The site on this putative pterin-4-alpha-carbinolamine dehydratase from Planctomycetota posed a problem of mixed chemistry. Its helices presented glutamates, lysines and an arginine, close to a few nonpolar residues: a helical leucine, and a valine and a proline in a loop. A binder had to cover nonpolar surface while leaving the nearby charges either paired or exposed to water.

Target sequence: MTTTAEQLTKKKCAPCEGGVPPLSSKEAQELASNVEGWAISADGKVIRREWTAKNFVAAMAFLNNVAELAEEEGHHPDLHLVGYRNLAIELTTHAIGGLSENDFILAAKINRVPVATKG

Starting binder, a nanobody of 119 residues: EVQLVESGGGLVQPGGSLRLSCAASGFTLSSYGMSWVRQAPGKGLEWIGRIFKSGFIIYNPSLKSLVTISRDNSKNTLYLQMNSLRAEDTATYYCARGSDLEGGSGDIWGQGTTVTVSS

Here is the predicted structure of the unmutated complex.
Amino acid sequence: MTTTAEQLTKKKCAPCEGGVPPLSSKEAQELASNVEGWAISADGKVIRREWTAKNFVAAMAFLNNVAELAEEEGHHPDLHLVGYRNLAIELTTHAIGGLSENDFILAAKINRVPVATKG
Amino acid sequence: EVQLVESGGGLVQPGGSLRLSCAASGFTLSSYGMSWVRQAPGKGLEWIGRIFKSGFIIYNPSLKSLVTISRDNSKNTLYLQMNSLRAEDTATYYCARGSDLEGGSGDIWGQGTTVTVSS
Repeated sequence: MTTTAEQLTKKKCAPCEGGVPPLSSKEAQELASNVEGWAISADGKVIRREWTAKNFVAAMAFLNNVAELAEEEGHHPDLHLVGYRNLAIELTTHAIGGLSENDFILAAKINRVPVATKG
Repeated sequence: EVQLVESGGGLVQPGGSLRLSCAASGFTLSSYGMSWVRQAPGKGLEWIGRIFKSGFIIYNPSLKSLVTISRDNSKNTLYLQMNSLRAEDTATYYCARGSDLEGGSGDIWGQGTTVTVSS
């Protein structure tokens, strides 16, 4: 049984102590397969999704809504806005040096935030 | 101190409309993401929608055509307008402040207001 995006959006991020192992590659791949658009990095430690927003204002609005969710969860992504509208969001759990369920919880929630794209 | 109070529930005929209110005290409503959630008798929680601090609103796709969320910052009050009500919309309706996009783990909840749709 795999954890769906719907199930992930119903969870709240929990504090993650150092010394707890990261998700296994199999666990991370199963979660990623249920969270549209997010790719696992080559070293298995980060998930990333990219967007091309319609314009700078749309990109900033999206990132501000993502920031609101991140603050509520107490789990903060790396946010990238380059070339005025090219977005990337990266998630990892620094305390354990890899991926935790929190990364996928927030990724699933970010996926529910619409962004105006160029098309 | 920090409190949410829903009102406006009651008995309504099928096809009718109702506006629910959620009055906030002890905090500024527009400084937080806010959600409407409902629970039909014997069922789990069903997310209706969320308004972000910016005023941006997202809705449950299955309810999008039936509901409208709004916020009056001068009255520190959140609203849920419901139209074309059906018997299946019978539920206790809650507003929640918090981190769960779908409202299941919000940190402040109202007591709820009951809506009964019946001929």

All structures and outcomes were computed by a prediction model, and none was measured in a lab. Residues were numbered sequentially along each chain, not by an antibody scheme. Every swap was made in the binder, on the best design so far.

## Variant 1: F52L+L101V

In CDR2, F52 lay against target N65, E68, L69 and V113, while L101 in CDR3 met target K109 and R112. Set against the starting design, F52L+L101V was a weaker predicted binder. It could not be placed reliably on the target, and either smaller side chain might have been responsible.

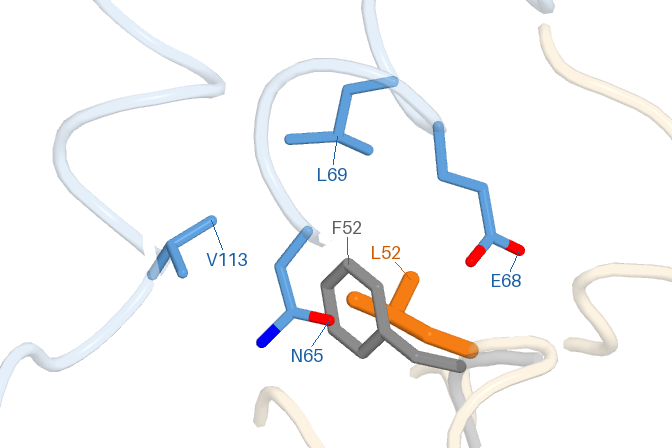
F52L is shown with the old side chain in gray, the new one in orange, and target N65, E68, L69 and V113 in blue. Each close-up shows one of several predicted models, with close polar atoms joined by dashes; a bond that most other predictions lack is treated as absent in the text.

## Variant 2: F52T+I58D

This pair replaced the F52 ring with threonine and put aspartate at I58, which had rested on target P114. Predicted binding went down, with no dependable pose. Both swaps made nonpolar contacts polar, a plausible cost beside a leucine and a proline.

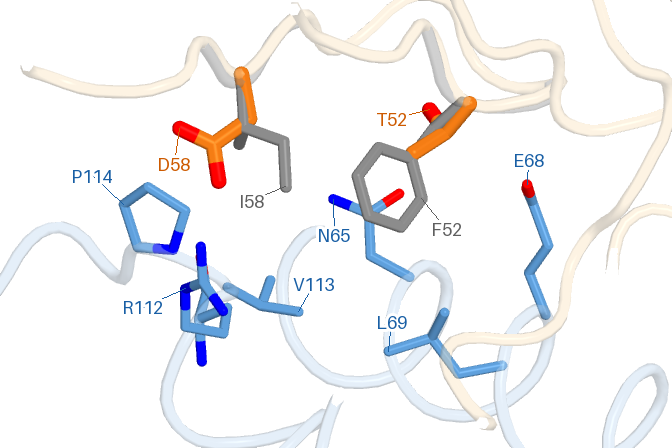
F52T+I58D is overlaid on the earlier pose, near target L69, V113 and P114.

## Variant 3: S99Y+D100F

Two aromatics entered CDR3, where S99 had grazed target E72 and D100 had skimmed target T9, K10, E72, E73 and K109. The variant was expected to bind more loosely than the start. Its placement was uncertain, so crowding by the rings remained only a guess.

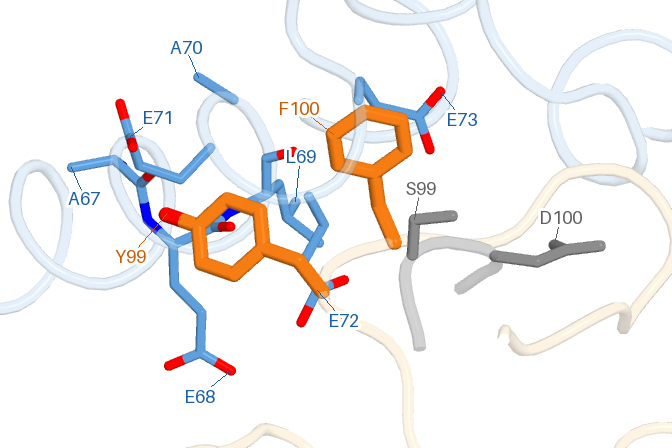
S99Y+D100F is overlaid on the earlier pose, beside target A67 through E73.

## Variant 4: F52T+S99H

Threonine replaced the F52 ring over target L69, and histidine replaced S99 at the edge of target E72. Here the swaps lowered predicted binding. No convincing pose emerged, though removal of the ring was becoming a recurring suspect.

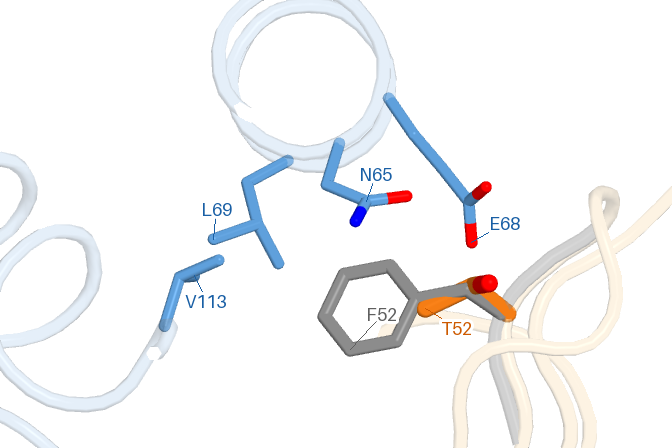
F52T is overlaid on the earlier pose, with target N65, E68, L69 and V113.

## Variant 5: F52L

F52L alone changed the side chain spanning target N65, E68, L69 and V113. It gave a weaker predicted binder than the start, which remained the best design so far. There was no trustworthy pose, but the single swap suggested that hydrophobicity was not enough: leucine probably lacked the ring's broad, flat face.

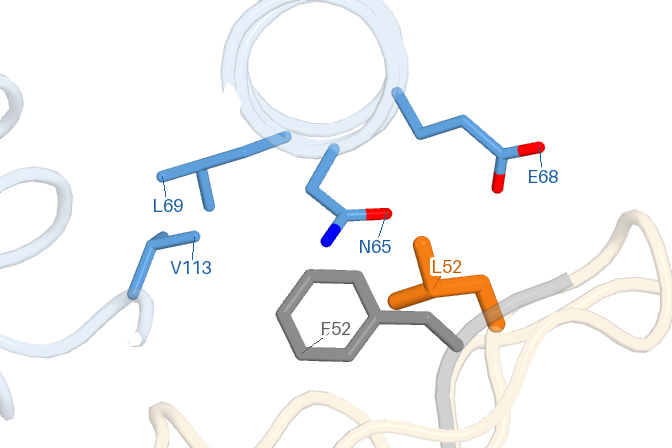
F52L is shown among target N65, E68, L69 and V113.

## Variant 6: F56L

Leucine replaced another CDR2 phenylalanine, F56, which sat against target P114. Predicted binding went up sharply, and F56L was carried forward. L56 still met P114, while binder G33 lost its backbone hydrogen bond to target E68. The smaller side chain may have seated more easily, but the contacts did not explain so large a gain.

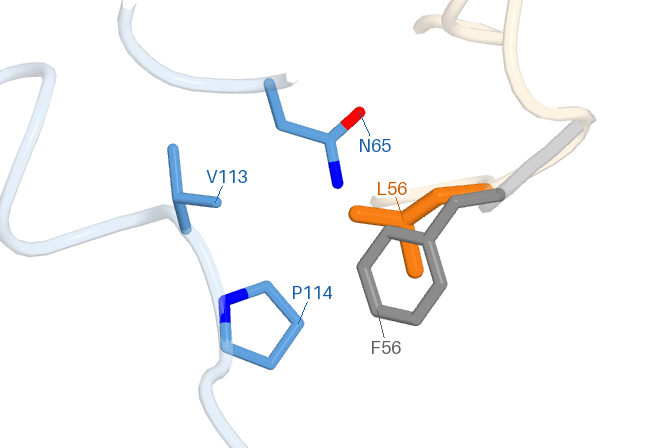
F56L is shown beside target N65, V113 and P114.

## Variant 7: G33K+F52Y

Lysine replaced G33 in CDR1, which had scarcely reached target E68 and E72, and tyrosine replaced F52, then against target N65, E68 and L69. The variant was modelled as far looser than the F56L design. Without a reliable pose, the effects of the added charge and the added hydroxyl could not be traced.

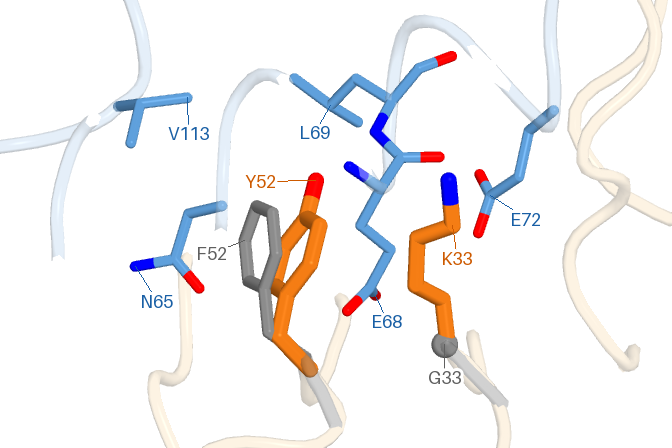
G33K+F52Y is overlaid on the earlier pose, near target N65, E68, L69 and E72.

## Variant 8: G33K

G33K alone added a positive side chain where glycine had brushed target E68 and E72. Here the swap lowered predicted binding greatly and left no settled pose. Although the charges looked complementary, there may have been no room for lysine, especially with binder R50 already pairing with both glutamates.

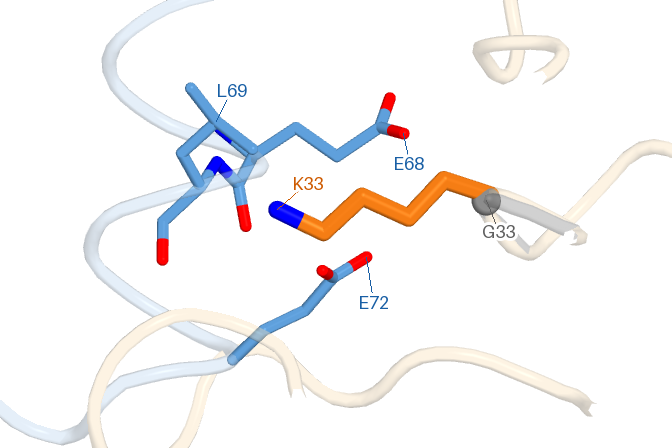
G33K is overlaid on the earlier pose, with target E68, L69 and E72.

## Variant 9: I58Q+E102T

Binder I58 had covered target P114. Binder E102 had hydrogen-bonded to target T9, leaned on T9 and K10, and formed a salt bridge with R112. Against the F56L design, I58Q+E102T was a much weaker predicted binder. Q58 hydrogen-bonded to the target R112 backbone and binder G33 regained its bond to E68, but T102 kept only the K10 contact. The new bonds apparently could not repay the lost charge pair and packing, though neither swap was isolated.

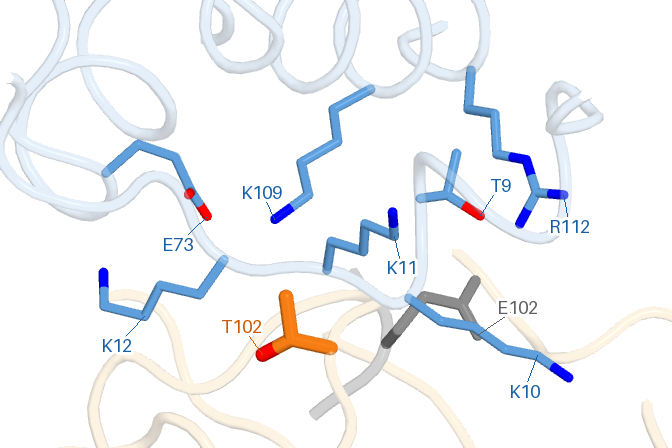
E102T is shown near target T9, K10 and R112.

## Variant 10: S99G

S99G removed a side chain that had made only glancing contact with target E72. Computed binding went up, and the swap was kept. G99 itself hardly met E72, but its neighbour D100 lost both an unfavourable approach to target E73 and its packing and salt bridge with target K109. Glycine may have let the loop relax and eased the repulsion between the acids.

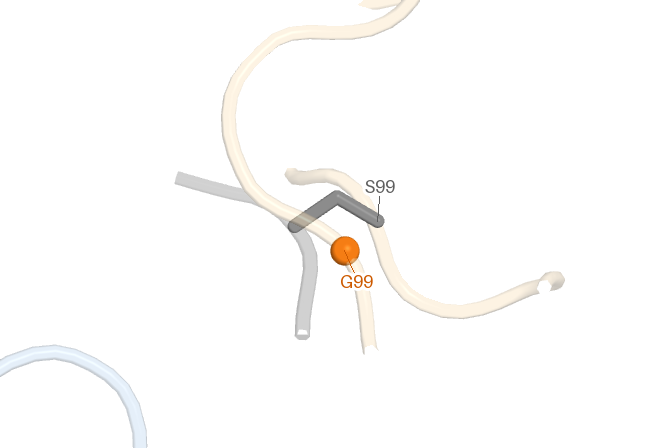
S99G is shown with no target residue close enough to draw.

## Variant 11: F52Y+L56F

Tyrosine replaced F52 over target N65, E68 and L69, and L56, on target P114, reverted to phenylalanine. Binding was expected to be far looser than for the best design so far. The binder shifted, with Y52 meeting target E68, L69 and E72, and F56 spreading across N65, E68, V113 and P114. Binder S54 gained hydrogen bonds to target E68, but R50 lost its salt bridge there. Undoing F56L could have explained much of the drop, so tyrosine's share stayed unclear.

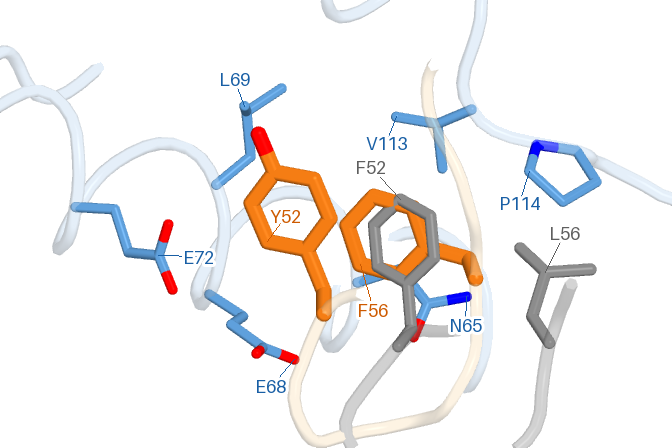
F52Y+L56F is shown with target N65, E68, L69, E72, V113 and P114.

## Variant 12: R50S

R50S removed the CDR2 arginine that formed salt bridges with target E68 and E72. Here the swap lowered predicted binding steeply, and no reliable placement remained. Serine, short and neutral, presumably left those glutamates without a partner.

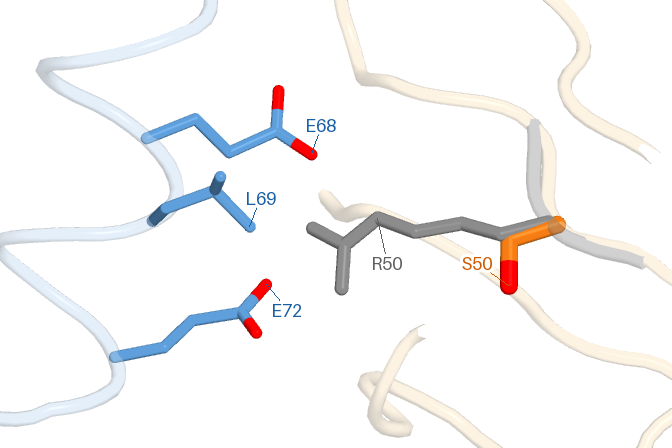
R50S is overlaid on the earlier pose, facing target E68, L69 and E72.

## Variant 13: D100I+L101G

Binder D100 had only skirted target T9, K10, K11 and K109, while L101 lay against target K109 and R112. D100I+L101G was a stronger predicted binder and became the best design so far. I100 contacted target L69, K109 and R112, and G101 made little contact. The binder's G99 backbone gained a hydrogen bond to target E72, although E102 lost its T9 packing and R112 salt bridge. Together the swaps seemed to move the loop's nonpolar contact to a better position, within reach of L69 and the hydrocarbon stems of the basic residues.

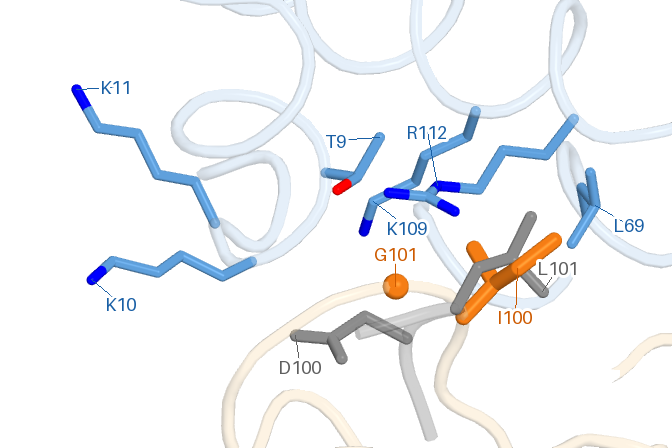
D100I+L101G is shown near target T9, L69, K109 and R112.

## Variant 14: I57T+I100Y

Threonine replaced I57, which had no consistent target contact, and tyrosine replaced I100, against target L69, K109 and R112. The variant was modelled as tighter, and both swaps were kept. Y100 lay along K109 and R112 and hydrogen-bonded to the K109 backbone, while binder E102 gained a hydrogen bond to target T9 and recovered its R112 salt bridge. T57 made no steady contact. Tyrosine's ring and hydroxyl offered a plausible explanation, but an indirect effect of T57 could not be excluded.

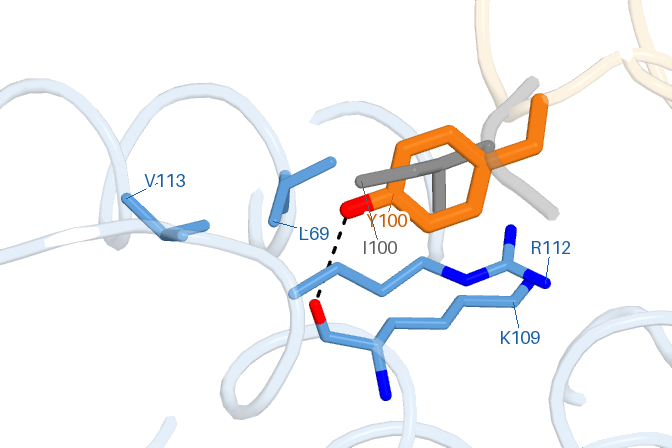
I100Y is shown with target L69, K109, R112 and V113.

## Variant 15: G99A

G99A added a methyl group where the binder's backbone hydrogen-bonded to target E72. Set against the best design so far, it was a far weaker predicted binder. A99 kept that bond and added packing against E72, but binder Y100 lost its bond to target K109, and E102 lost its links to T9 and R112. Even a methyl apparently disturbed the rest of the loop.

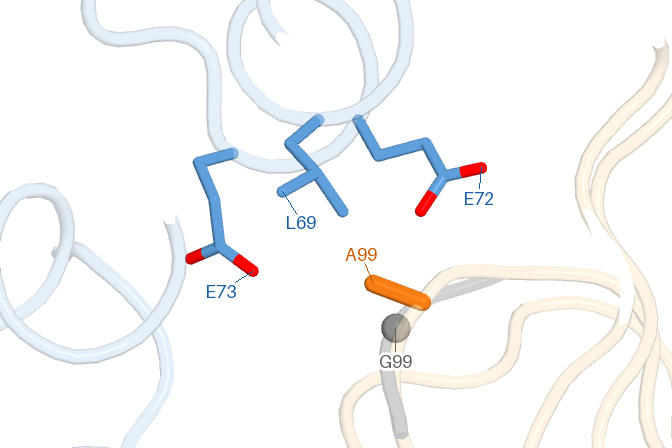
G99A is shown beside target L69, E72 and E73.

## Variant 16: F52I+S54R

Isoleucine replaced F52, over target N65, E68, L69 and V113, and arginine replaced S54, which had hydrogen-bonded to target N65. Predicted binding fell heavily, with no credible pose. Losing the ring, putting a long cation at a small polar contact, or both could have caused it.

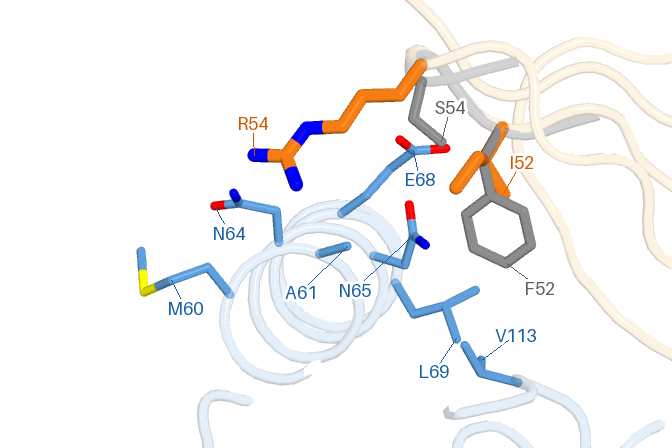
F52I+S54R is overlaid on the earlier pose, near target N64, N65, E68 and L69.

## The final design and what the predictions favoured

Variant 14 was the best overall, and was predicted to bind far better than the start. It carried F56L+I57T+S99G+D100Y+L101G.

Final sequence: EVQLVESGGGLVQPGGSLRLSCAASGFTLSSYGMSWVRQAPGKGLEWIGRIFKSGLTIYNPSLKSLVTISRDNSKNTLYLQMNSLRAEDTATYYCARGGYGEGGSGDIWGQGTTVTVSS

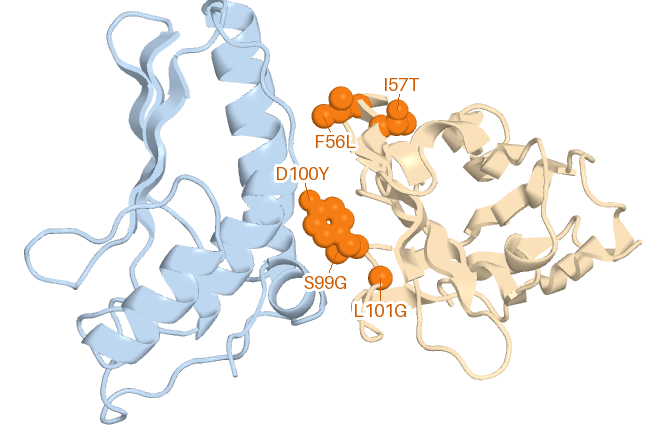
The final complex is shown with the target in pale blue, the binder in pale orange, and side chains that differ from the start as orange spheres.

In CDR2, the predictions favoured arginine at 50 to pair with target E68 and E72, and phenylalanine at 52 to cover the patch around target L69. Leucine was preferred to phenylalanine at 56, where it shared target P114 with binder I58. The binder's K53 backbone and S54 added hydrogen bonds to target E68 and N65, and framework W47 met target R112, though none of these three was tested alone.

In CDR3, they favoured glycine at 99 and a large, uncharged residue at 100 against target K109 and R112, followed by glycine. The best combination had tyrosine at 100 and kept glutamate at 102 for target T9 and R112. The changes they disfavoured were lysine at 33, loss of the arginine at 50, and even a small side chain at 99. Every variant that replaced F52 or made position 58 polar also lost predicted binding, although most of those carried a second swap.